Mutating a minibinder against a Thermobacillus glyoxalase-family protein

The target is a glyoxalase/fosfomycin resistance/dioxygenase domain-containing protein from Thermobacillus.

Target sequence: MPKASPFVAVDDCKEALERYRAAFGGEVRVLMEQAGRVMQAELHLGDTMIHLADAVMAKPAVRGDQVKVMVEFDSEEALRRAYESLSADGQVLVPAHDTNFGAVLASVTDWSGTGWILKYVRT

Starting binder: GKGERLAFLKELRKTLRQLSERQIYIAYIPVAQAITAFMRENKGPEDQEEARRLLQGVQDVVKEVFEERQ

All structures and binding outcomes here come from computer prediction, and none has been measured.

Trial 1. Y28L changes a tyrosine in the binder's second helix that hydrogen-bonds to target H97 and rests against T99, F101 and L105. Predicted binding after Y28L is much weaker than for the starting design, which remains the template (the best design so far). The mutant cannot be placed reliably, so its contacts are unknown. Leucine probably lacks both the reach and the polar tip this site needs.

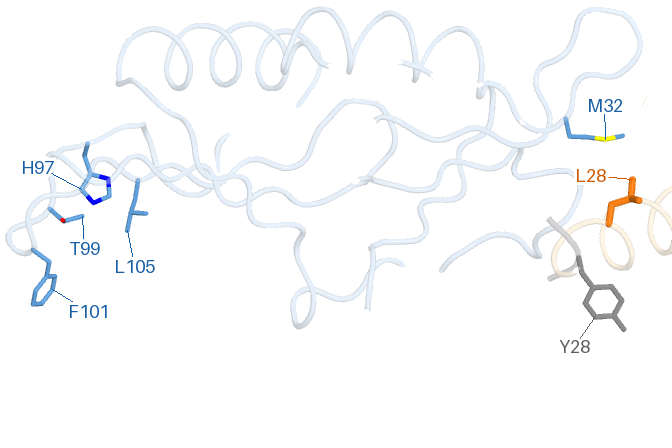
Y28L beside target M32, H97, T99, F101 and L105, with the old side chain gray, the new one orange and target residues blue. Throughout, dashed lines are the polar contacts of just the one model drawn; only those that persist from model to model count as bonds in the text.

Trial 2. V62A shortens a valine in the third helix that touches target F101. Introduced into this binder, V62A is a predicted setback, and the template stays. Again there is no trustworthy pose, but a lone methyl group would plausibly leave the F101 ring less well covered.

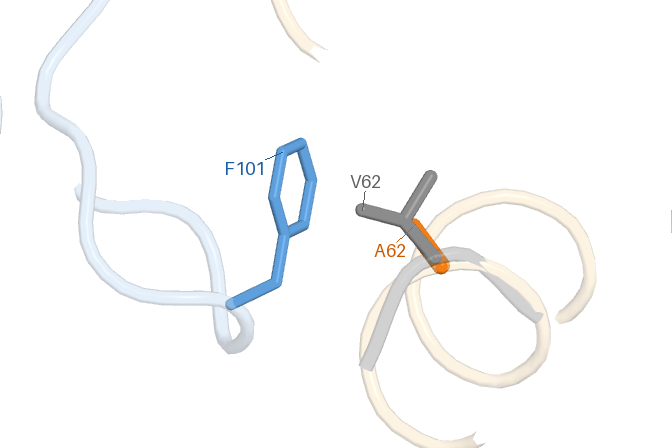
V62A beside target F101.

Trial 3. Y25V, A27E and Q33E all fall in the second helix. Y25 contacts target F101, A103, K119 and V121, the A27 backbone hydrogen-bonds to target Q40, and Q33 hydrogen-bonds to target K68 while touching L93 and V94. Where these mutations are made, modelled affinity climbs, and this becomes the template. The binder shifts position. V25 meets F101, L105 and K119, E27 has no lasting contact, and E33 forms a salt bridge with K68, hydrogen-bonds to S107 and touches V94. Pairing an acid with the lysine is an attractive explanation, though it cannot be separated from the other changes.

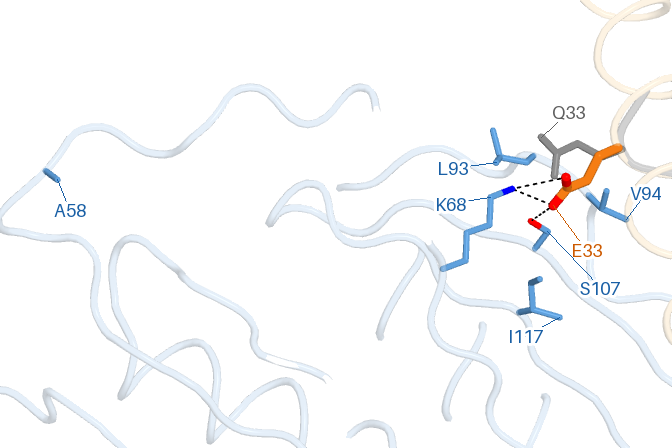
Q33E among target A58, K68, L93, V94, S107 and I117.

Trial 4. T36F replaces a second-helix threonine that, in the shifted pose, hydrogen-bonds to the backbone of target L93. The bottom line on T36F is improved predicted binding, so it is carried forward. The ring lies against target V94 and P95. Burying this nonpolar patch appears to be worth more than the hydrogen bond it costs.

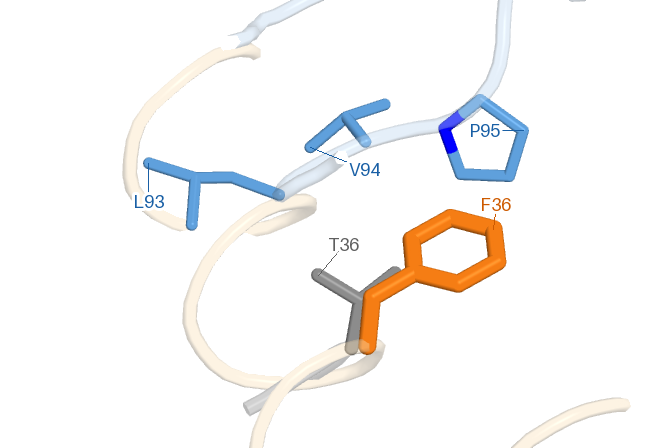
T36F beside target L93, V94 and P95.

Trial 5. R22Q and V25Y in the second helix come with V62F in the third. R22 sits near the like charge of target K119, V25 touches F101 and L105, and V62 touches F101. With these on the binder, computed binding is down against the template, which stands. Q22 makes no stable contact, Y25 reaches F101, A103, K119 and V121, and F62 stays against F101. Removing a repulsion and widening a contact both look helpful, so the contacts do not explain the loss. Crowding by F62 is one possibility.

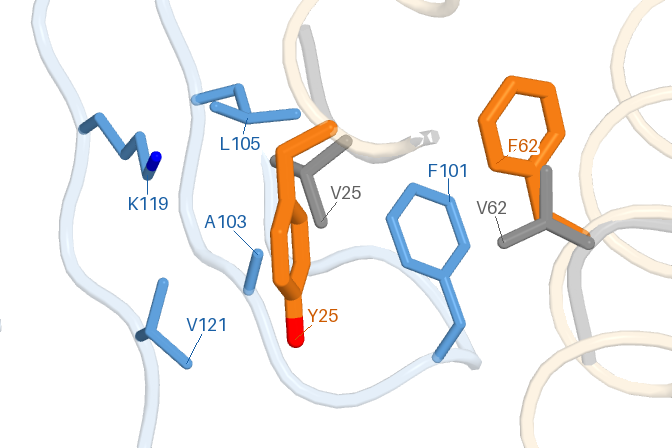
V25Y and V62F with target F101, A103, L105, K119 and V121.

Trial 6. V25T and A32L alter two nonpolar residues of the second helix, V25 against target F101 and L105, and A32 against V94. In this variant, predicted recognition of the target is far poorer than in the template, and both are dropped. T25 only grazes K119, while L32 still meets V94. Binder Y28 also loses its snug fit against H97, and binder Q59 lets go of T99 and the N100 backbone. A hydroxyl in a greasy spot, or a leucine wedging the helix away, could each be responsible.

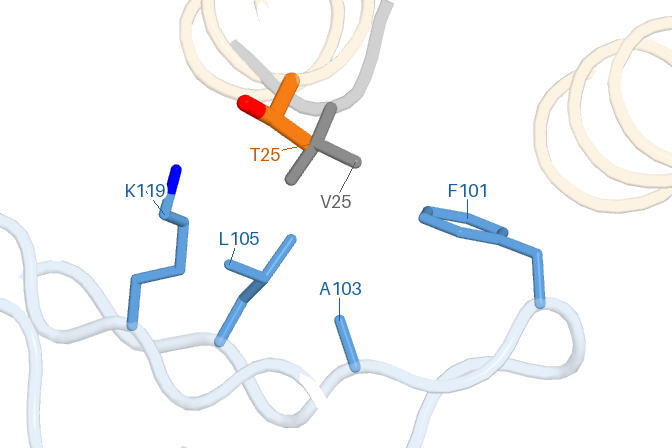
V25T near target F101, A103, L105 and K119.

Trial 7. V25Y is now paired with P30Q. V25 touches target F101 and L105, while P30, in the middle of the second helix, has no persistent target contact in the template. Binding after these mutations is predicted to be stronger, making this the new template. Y25 spans F101, K119 and V121, and binder I29 picks up V94 and S107. Q30 forms no regular contact, but replacing proline restores a backbone NH and may let the helix settle better. Either mutation could be behind the gain. It does suggest that the tyrosine was not the problem in trial 5.

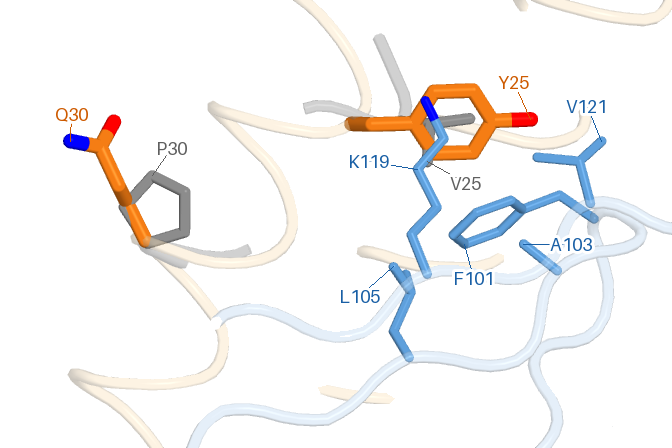
V25Y and P30Q with target F101, A103, L105, K119 and V121.

Trial 8. Y28F, I29M and Q59M change the middle of the interface. Y28 hydrogen-bonds to target H97, and I29 touches V94, S107 and I117. From the third helix, Q59 touches T99 and F101 and hydrogen-bonds to the N100 backbone. Together, the mutations are a large setback for modelled binding and are discarded. F28 keeps F101 and L105 but loses H97 and T99. M59 loses the backbone hydrogen bond, while M29 adds L105 and A106. The extra nonpolar contact seemingly cannot replace the lost polar anchors, though the blame cannot be divided.

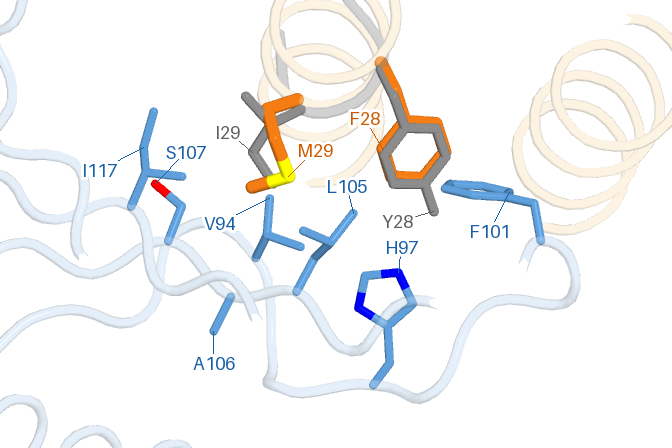
I29M and Y28F with target V94, H97, F101, L105, A106, S107 and I117.

Trial 9. Y25D puts an acid in place of the ring lying across target F101, K119 and V121. Where Y25D is made, expected affinity slips, so the tyrosine stays. D25 forms a salt bridge with K119 but gives up F101 and V121. The charge pair is probably worth less here than broad coverage of nonpolar surface.

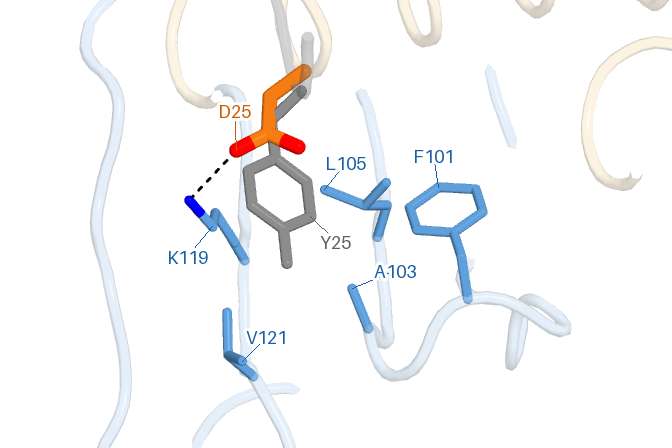
Y25D near target F101, A103, L105, K119 and V121.

Trial 10. I26L changes a second-helix residue that just brushes target M70. The bottom line is that predicted binding is essentially unaffected, and the template keeps I26. Leucine sits more fully against M70, but exchanging similar side chains at this marginal contact seems to matter little.

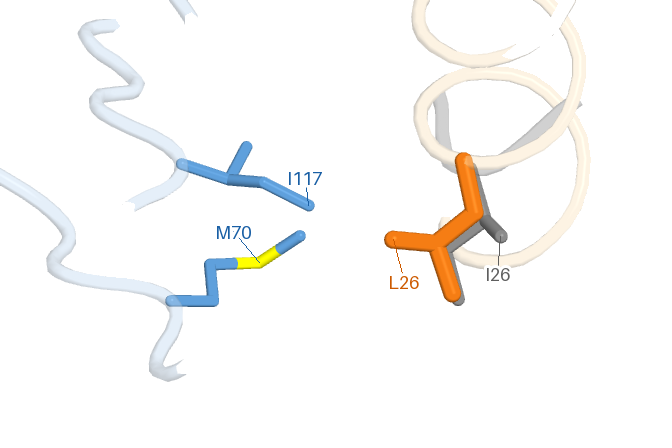
I26L beside target M70 and I117.

Trial 11. E33D, F36M and R40G run along one face of the second helix. E33 pairs with target K68, hydrogen-bonds to S107 and touches L93 and V94. F36 covers V94 and P95, and R40 hydrogen-bonds to the backbone of V92 and L93. With this set, computed binding is sharply down, and the template is unchanged. D33 retains only the salt bridge, M36 still meets V94 and P95, and G40 no longer holds the target. Aspartate's shorter reach, the missing arginine and glycine's poor helix propensity may all contribute.

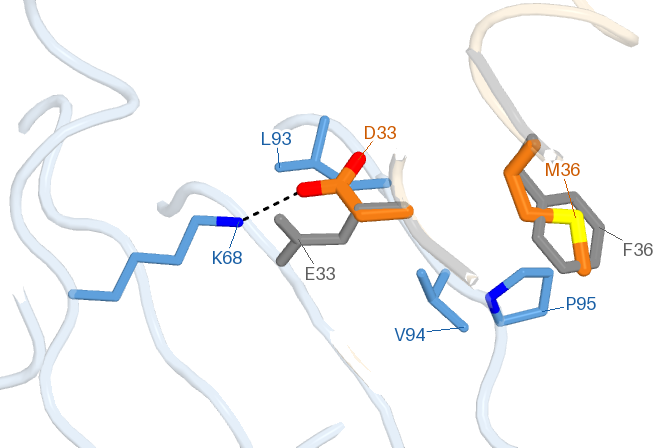
E33D and F36M with target K68, L93, V94 and P95, the old binder overlaid on the new pose.

Trial 12. Y25H, E33K and Q59D affect the ring on target F101, K119 and V121, the acid paired with K68, and the glutamine beside T99, N100 and F101. In this variant, predicted recognition is far poorer than in the template, so none is kept. H25 loses V121, and D59 holds N100 but loses T99 and F101. K33 finds a salt bridge with target D65, yet sits near the positive K68 and abandons L93, V94 and S107. The charge reversal is a likely contributor, although it is not tested alone.

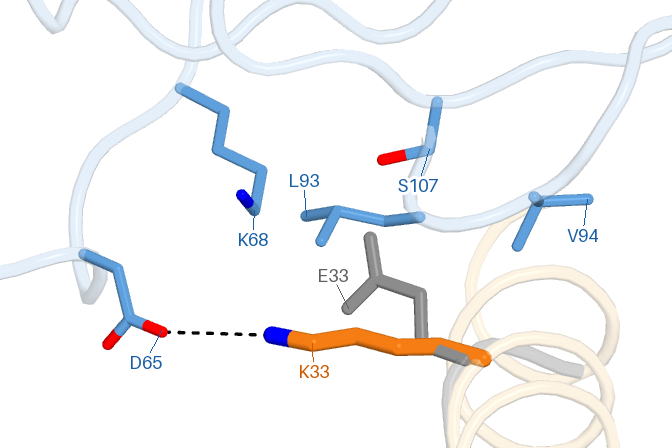
E33K among target D65, K68, L93, V94 and S107.

Trial 13. Y25L replaces the same ring on target F101, K119 and V121, and K63Q changes a third-helix lysine touching target N100. Modelled binding after this pair is weaker, and the template holds. Q63 stays against N100 and adds a hydrogen bond to its backbone, while L25 keeps F101 and K119 but misses V121. Leucine's smaller footprint may be the cost.

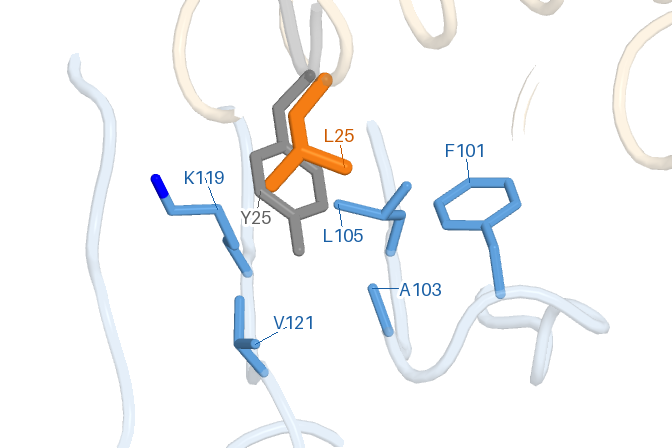
Y25L near target F101, A103, L105, K119 and V121.

Trial 14. Y25N and F66V, in the second and third helices, remove aromatic rings that both touch target F101. Introduced together, they are a predicted setback and are not retained. N25 touches only K119, and V66 has no dependable contact. Uncovering F101 is the likely reason, with either mutation or both responsible.

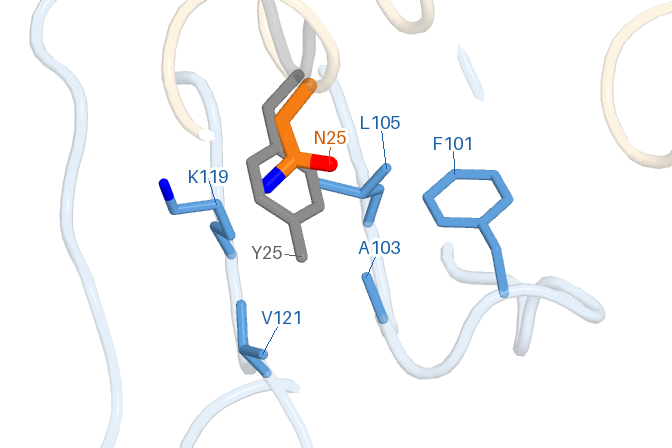
Y25N near target F101, A103, L105, K119 and V121.

Trial 15. M39L changes a second-helix methionine with no sustained target contact. Where M39L is made, computed affinity is roughly preserved, and the template keeps M39. Leucine also stays clear of the target, and a similar, helix-friendly residue presumably disturbs little.

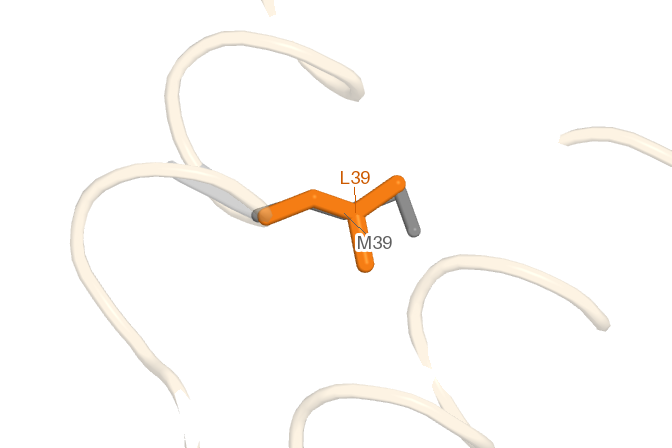
M39L, with no target residue close enough to be drawn.

Trial 16. Y28M, R40V and Q56L replace the tyrosine bonded to target H97, the arginine bonded to the V92 and L93 backbone, and a third-helix glutamine that skims N100. The bottom line is much poorer predicted binding, so the template remains. M28 keeps only F101, and neither V40 nor L56 engages the target. Binder Y25 and I29 gain L105, but I29 loses V94 and S107. As in trials 1 and 8, the large loss fits a need for tyrosine at 28, though losing R40 may add to it.

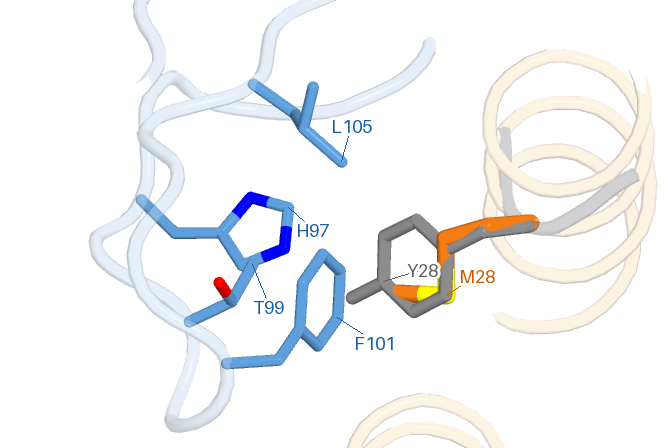
Y28M beside target H97, T99, F101 and L105.

Trial 17. I26A, R40Q and F66L shrink residues that respectively brush target M70, hydrogen-bond to the V92 and L93 backbone, and touch F101. With these on the binder, expected binding is down against the template, and they are left out. A26 and Q40 make no lasting contact, while L66 still reaches F101. Glutamine may be too short to replace arginine, but the smaller nonpolar residues could also matter.

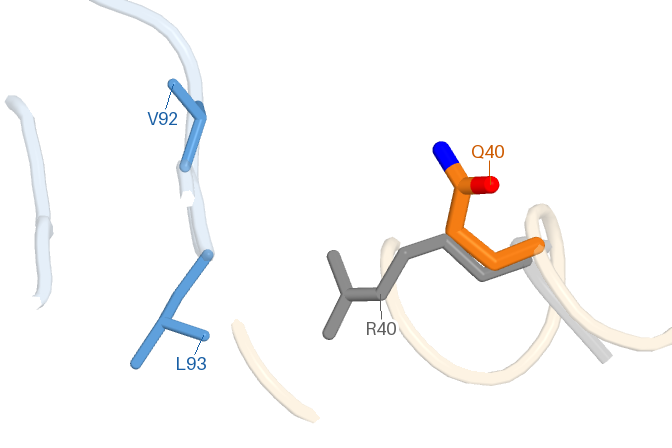
R40Q beside target V92 and L93.

The best design is the template from trial 7, with a confidently modelled interface and far better predicted binding than the start. It carries A27E, P30Q, Q33E and T36F, with position 25 back to tyrosine.

Final binder: GKGERLAFLKELRKTLRQLSERQIYIEYIQVAEAIFAFMRENKGPEDQEEARRLLQGVQDVVKEVFEERQ

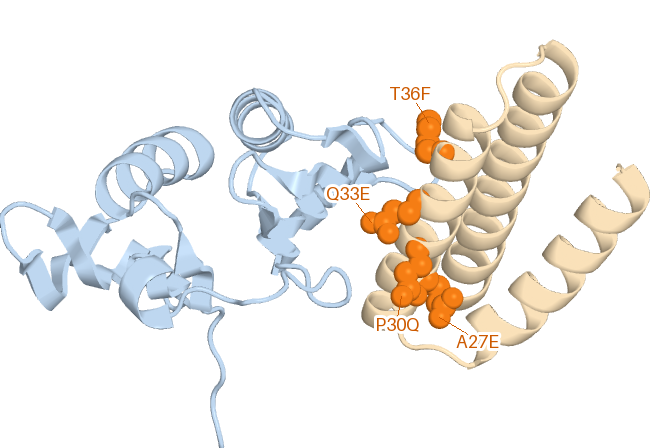
The final complex, with the target pale blue, the binder pale orange and side chains that differ from the start as orange spheres.

The predictions favor a binder that surrounds target F101, using a tyrosine at 28 that also hydrogen-bonds to H97, a broad ring at 25 reaching K119 and V121, valine at 62 and phenylalanine at 66. Polar Q59, D60 and K63 line the neighboring N100. Along the target's V92 to P95 stretch, they favor nonpolar I29 and A32, a ring at 36, arginine at 40 to reach the backbone, and glutamate at 33 to engage both K68 and S107. Positions 26 and 39 tolerate leucine.

They argue against leucine at 28, alanine at 62 and aspartate at 25. Less certainly, because these changes come in combination, they also disfavor other replacements of Y28, a short or positive residue at 33, extra bulk at 32 or 62, proline at 30, and giving up R40 or Q59.